Mutations in a nanobody against a bacterial phosphatase

The site on this bacterial low molecular weight phosphatase family protein mixes chemistries: a helix end and its adjoining loop offer nonpolar surface and backbone groups, while nearby strands and loops are rich in arginine. A binder, here a nanobody (VHH), must bury the nonpolar part without stranding polar groups away from water. All structures and binding outcomes below are computed predictions, not experimental measurements.

Target sequence: MHSSNSGGPSRRPPACRKPNQGAAMKSILFLCTGNYYRSRFAEYVYNDIALQRGIAARAISRGLALERGESNHGPMCPVALKRLQDLGIKVDGRVRDPRQVIETDFAGADKVIALDEHEHRPLIRERFPHWESRVSYWNIPDRNPDEHSDPLADIVKNIEVLFRL

Starting nanobody sequence: QVQLQESGGGLVQAGGSLRLSCAASGTFSKNKFNGWYRQAPGKERELVAGIIDRGRTTYADSVKGRFTISRDNAKNTVYLQMNSLKPEDTAVYYCAVMVLDDDEDEPVFLYWGQGTQVTVSS

Folding the sequences together gives this model.
């Protein structure tokens, strides 16, 4: 149980709360299958906006099934890295490898977002069934070469909605 | 862990200028965001200006072109230059610092100063 205060966006900053000179932060967990493309991009975008606006929140990201990404090359999709650079979002230091989600990642997050319900709900049902109904699901499927789609743009739009509301 | 000391507030005539300062001590090397907020009587606290560690800045629409945020890393001090002041700028101004570790498992902290009054008379 956590304070899932997603609404009252018009009523913050946290300073109205008091106190100890350090406010408790919200933590957000983004999930996709491989933690190579969509969830990694979401993590960077969320953290940049939170930082720019002085919001005490931090995202992390994980993958639900890293074994499905065995053919991925390098720690992160170069298309996502290029898009972050184009957006002016700082990517400092060494980009880490994808990380598999574990139970404590779910338990430690105030909000969990899986990027595509069709793809990710079955994986969560299979591997973490007690979390299935507690995850928020978006509808941002992976890149489809047969379609004119831009999952990265869709991710930015959904994250902007999180901060406007 | 972080101590913030604000200065530079006061009474000023409309059209005048003030420069607010916020000196930070403590764990400043983890400081990723510096901001100035203000709260007028009967209103909610609002972000006025922010600056992040790569120098990118953000301003409220109501102050763009009149206010400038800047940071002196050698002095661990953030400034708000306020020009062309209006009675509507009257508020208590608060300095804020976001402190975070690069370790994902560490919390993010947002620290506040005690505030400094700015009063703009017509």

Numbering runs sequentially along each chain, not by an antibody scheme. Initially, the nanobody's CDR1 and CDR2 loops lie against the helix end around target Leu51 and Gln52, and CDR3 extends past target Arg58. Mutations are at binder positions, and each variant is compared with the baseline, the best design so far.

If asparagine is introduced in place of Glu104 in CDR3, the predicted verdict for binding is impairment. The glutamate packs against target Ile60 and forms salt bridges with Arg62, Arg96 and Arg99, despite the like charge of target Glu43 nearby. The variant has no reliable pose, probably because a shorter, neutral amide cannot pair with this arginine cluster.

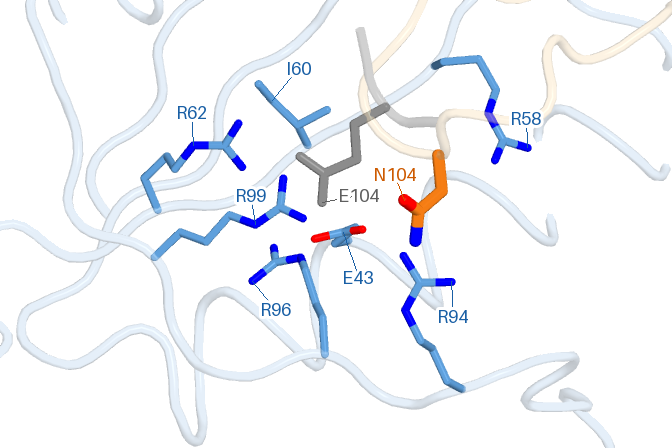
Asparagine in place of Glu104 near target Arg62, Arg96 and Arg99, with the old side chain gray, the new one orange and target residues blue. Here and below, any dashes link polar atoms that lie close in one sampled model; the text follows the consensus of the predictions, so the two can differ.

With glutamate in place of Thr58 in CDR2, the modelled interaction is disfavoured. The threonine only grazes target Gln52, and the variant finds no dependable placement. So slight a contact explains little, though a longer, charged side chain may fit poorly here.

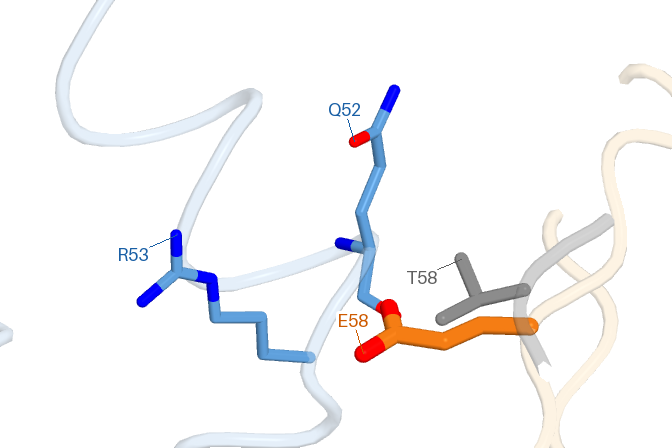
Glutamate in place of Thr58, with target Gln52 and Arg53.

The predicted effect of combining tyrosine in place of Asp53, serine in place of Arg54 and glutamine in place of Leu110 is stronger binding. In CDR2, Asp53 had a salt bridge with target Lys90, while Arg54 packed on that lysine and hydrogen bonded to the Gly88 backbone; neither replacement makes steady contact. In CDR3, Gln110 touches the target only lightly, as the leucine did. The pose shifts, and binder Leu100 gains packing on target Leu51. No single mutation can be credited, and all three enter the baseline.

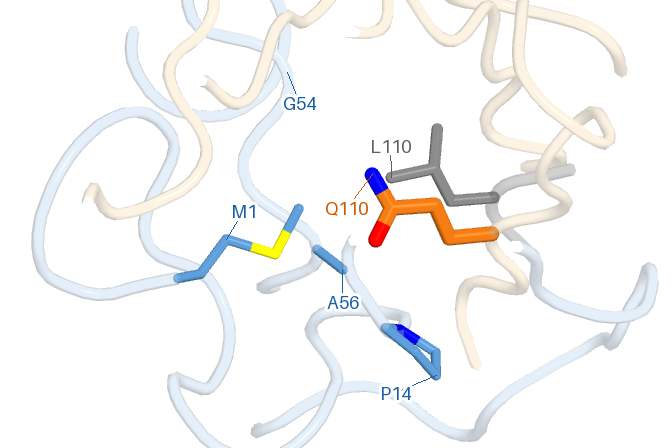
Glutamine in place of Leu110, with target Gly54 and Ala56.

The variant with valine in place of Thr58 is expected to lose much affinity. In the shifted pose, the threonine hydrogen bonds to both the side chain and backbone of target Gln52. Valine has a similar shape but no hydroxyl, which probably explains why no convincing complex emerges.

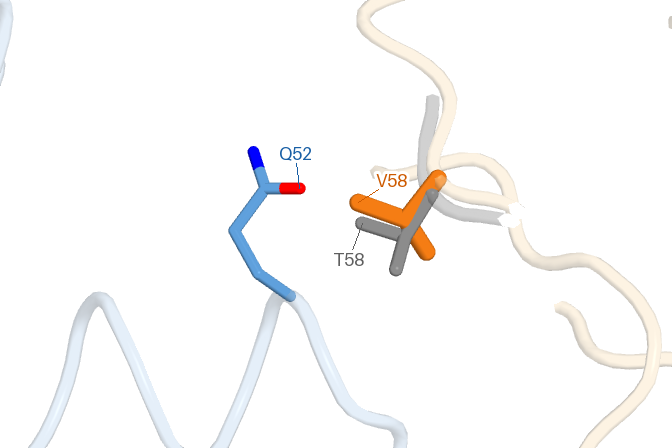
Valine in place of Thr58, laid onto the baseline pose beside target Gln52.

Glutamine in place of Asp102 in CDR3, set against the baseline, leaves the predicted advantage with the baseline. Both residues merely brush target Arg58, but binder Thr58 loses its hydrogen bond to the target Gln52 side chain. The aspartate may help by shaping the loop or through general attraction to the nearby arginines.

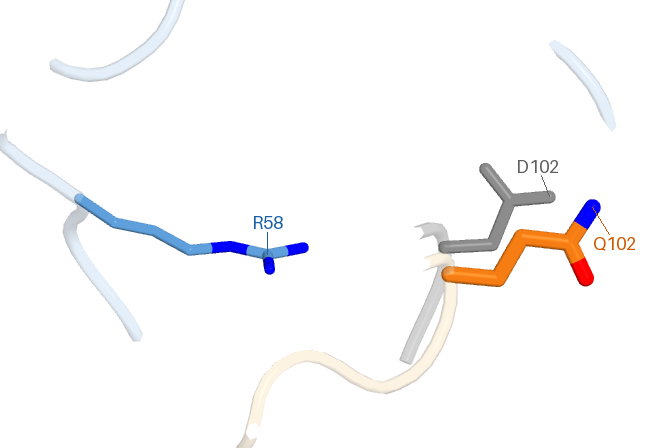
Glutamine in place of Asp102, with target Arg58.

If asparagine is introduced in place of Leu100 in CDR3, the computed verdict is severe impairment. The leucine packs against target Leu51, and the variant has no settled pose. A polar amide is presumably a poor partner for that hydrocarbon surface.

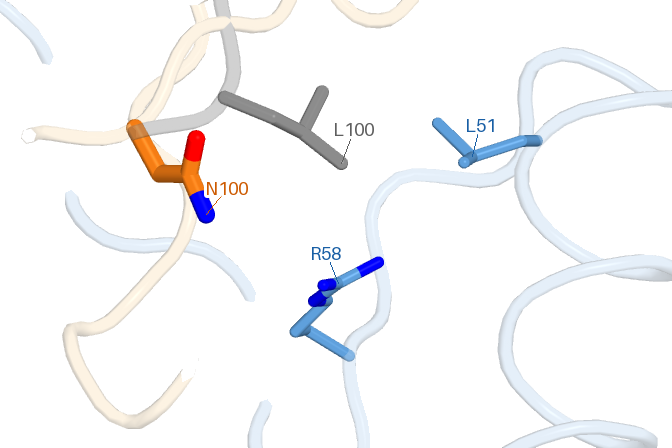
Asparagine in place of Leu100, with target Leu51 and Arg58.

With isoleucine in place of Tyr111 in CDR3, the predicted interaction is strongly disfavoured. The tyrosine hardly reaches target Gln21, yet the variant cannot be placed with confidence. The contacts do not account for this; the ring may support the nanobody's own loop.

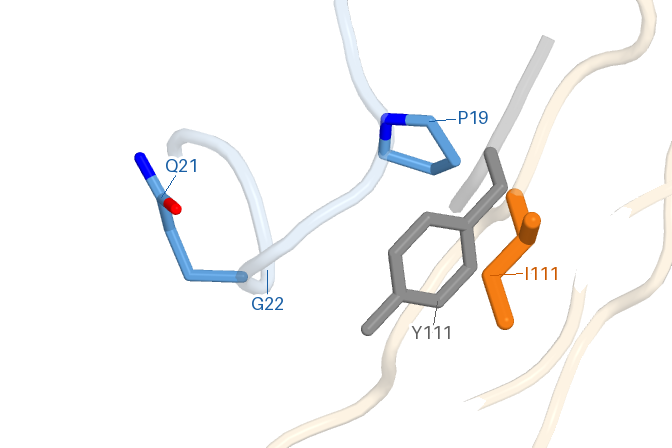
Isoleucine in place of Tyr111, with target Pro19, Gln21 and Gly22.

The expected effect of serine in place of Thr58 is binding that is neither clearly stronger nor weaker. Serine keeps the hydrogen bond to the target Gln52 backbone but not the one to its side chain. Elsewhere, binder Asp105 gains a salt bridge with target Arg99, and binder Val108 loses packing on target Met25. Together with the valine and glutamate results, this suggests that a small hydroxyl side chain suits the position. The baseline keeps threonine.

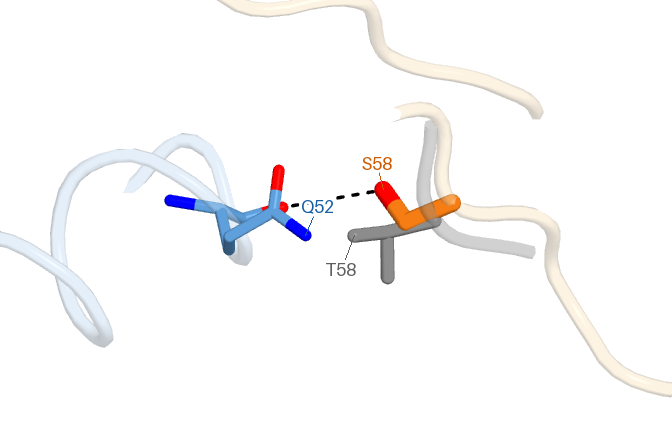
Serine in place of Thr58, with target Gln52.

The variant with glycine in place of Arg56 in CDR2 is predicted to lose affinity sharply. The arginine forms a salt bridge with target Asp48, packs on Gln52 and hydrogen bonds to the Gly88 backbone. Glycine offers no side chain for these roles and may also loosen the loop, and no reliable pose remains.

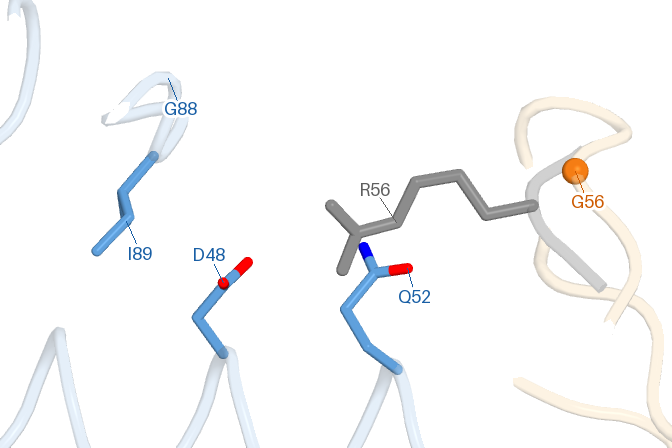
Glycine in place of Arg56, with target Asp48, Gln52 and Gly88.

Tyrosine in place of Asp102, compared with the baseline, gives the baseline a large predicted advantage. The aspartate's faint contact with target Arg58 cannot alone explain why the variant's placement becomes uncertain. Both replacements tried here remove a negative charge, and the bulky ring may disturb the loop further.

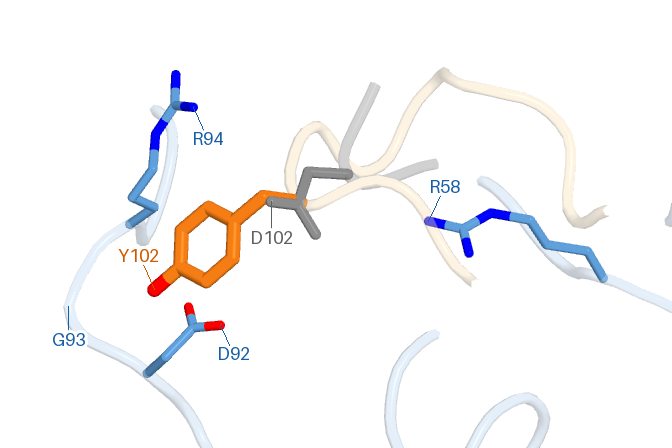
Tyrosine in place of Asp102, with target Arg58, Asp92 and Arg94.

If isoleucine is introduced in place of Met98 in CDR3, the predicted verdict is improvement. The methionine packs on target Leu51, Gly54 and Ile55; isoleucine keeps Gly54 and Ile55 but leaves Leu51. Binder Trp112 gains packing on target Asn20, while binder Thr58 loses its hydrogen bonds to target Gln52, so those bonds appear dispensable in this setting. A stiffer, branched side chain may sit better against the target loop. The mutation joins the baseline.

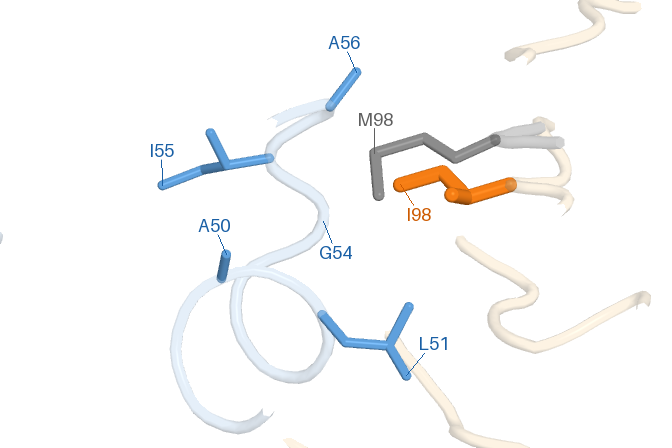
Isoleucine in place of Met98, with target Leu51, Gly54 and Ile55.

With isoleucine in place of Leu100, the modelled interaction is favoured. In the current baseline the leucine packs on target Arg58, whereas isoleucine reaches both Arg58 and Leu51. Binder Trp112 also gains a hydrogen bond to the target Asn20 backbone. Unlike asparagine, isoleucine keeps the position nonpolar, and its branching seems to fit better. It is carried forward.

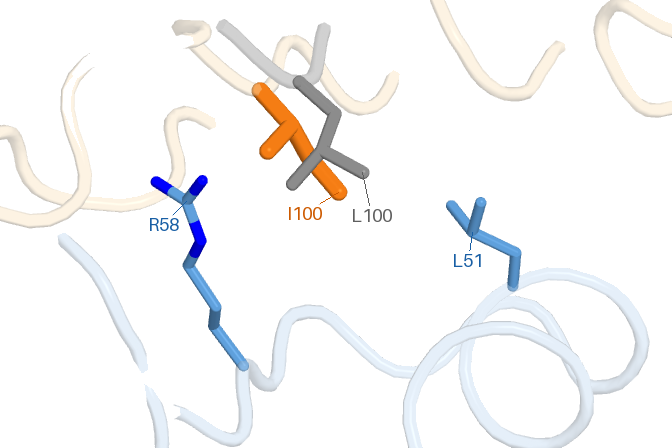
Isoleucine in place of Leu100, with target Leu51 and Arg58.

The predicted effect of arginine in place of Ile52, phenylalanine in place of Tyr53 and leucine in place of Thr58, all in CDR2, is much weaker binding. In the baseline, Ile52 packs on target Leu51 and Gln52, Tyr53 now packs on Leu51, and Thr58 just touches Gln52. The variant yields no trustworthy pose. A charge against Leu51 or the loss of either hydroxyl could be responsible, but the effects cannot be separated.

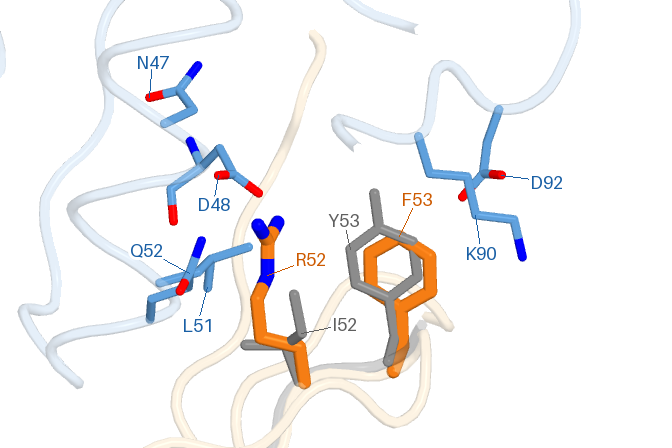
Arginine in place of Ile52 and phenylalanine in place of Tyr53, laid onto the baseline pose near target Leu51, Gln52 and Lys90.

The variant with tyrosine in place of Phe33 in CDR1 is expected to lose affinity. Either ring packs on target Leu51 and Gly54, but binder Trp112 loses its hydrogen bond to the target Asn20 backbone. The added hydroxyl may be awkward in a close, largely nonpolar contact.

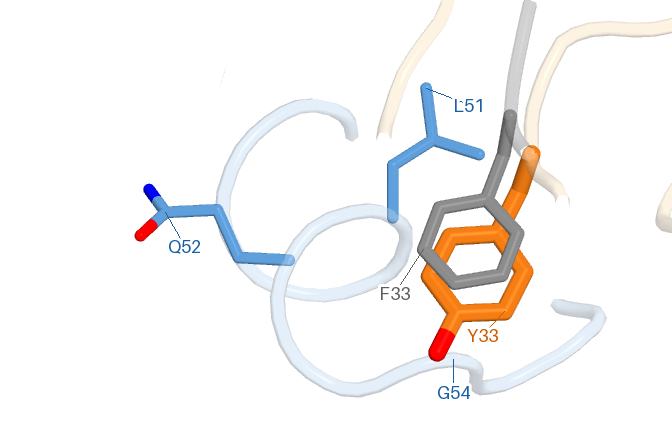
Tyrosine in place of Phe33, with target Leu51, Gln52 and Gly54.

Methionine in place of Phe33, set against the baseline, gives the predicted advantage to the variant. Packing on target Leu51 and Gly54 persists. Binder Ser54 gains packing on target Lys90, and binder Ile98 trades target Ala56 for Leu51. The Trp112 hydrogen bond disappears here too, so its loss alone is unlikely to explain the tyrosine result. A slimmer, flexible side chain may let its neighbours settle closer. The mutation is kept.

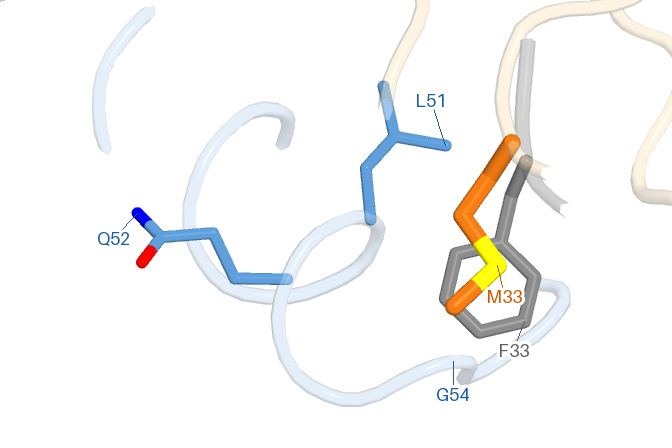
Methionine in place of Phe33, with target Leu51, Gln52 and Gly54.

This variant is the best design overall, with a confidently modelled interface and far better predicted binding than the start. Its new residues are Met33, Tyr53, Ser54, Ile98, Ile100 and Gln110.

Final nanobody sequence: QVQLQESGGGLVQAGGSLRLSCAASGTFSKNKMNGWYRQAPGKERELVAGIIYSGRTTYADSVKGRFTISRDNAKNTVYLQMNSLKPEDTAVYYCAVIVIDDDEDEPVFQYWGQGTQVTVSS

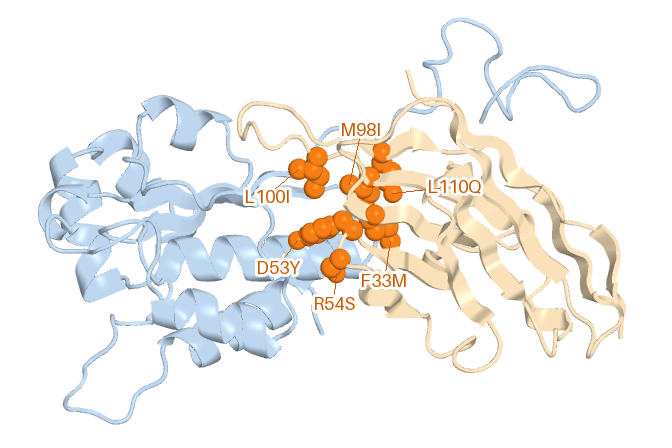
The final complex, with the target pale blue, the binder pale orange and side chains that differ from the start as orange spheres.

The predictions favour nonpolar packing around target Leu51, Gly54 and Ile55, flanked by complementary charges. Binder position 33 does best with flexible methionine and position 98 with branched isoleucine, alongside Ile52 and Tyr53, which also cover Leu51. Isoleucine suits position 100, against target Arg58. On the flanks, binder Arg56 pairs with target Asp48, and binder Glu104 with target Arg62, Arg96 and Arg99. Position 58, beside target Gln52, suits threonine or serine.

The predictions argue against removing the charges of binder Arg56 or Glu104, adding polar groups at positions 33 or 100, and giving position 58 an acidic or purely nonpolar side chain. They also favour retaining binder Asp102 and Tyr111, even though both make little direct contact with the target.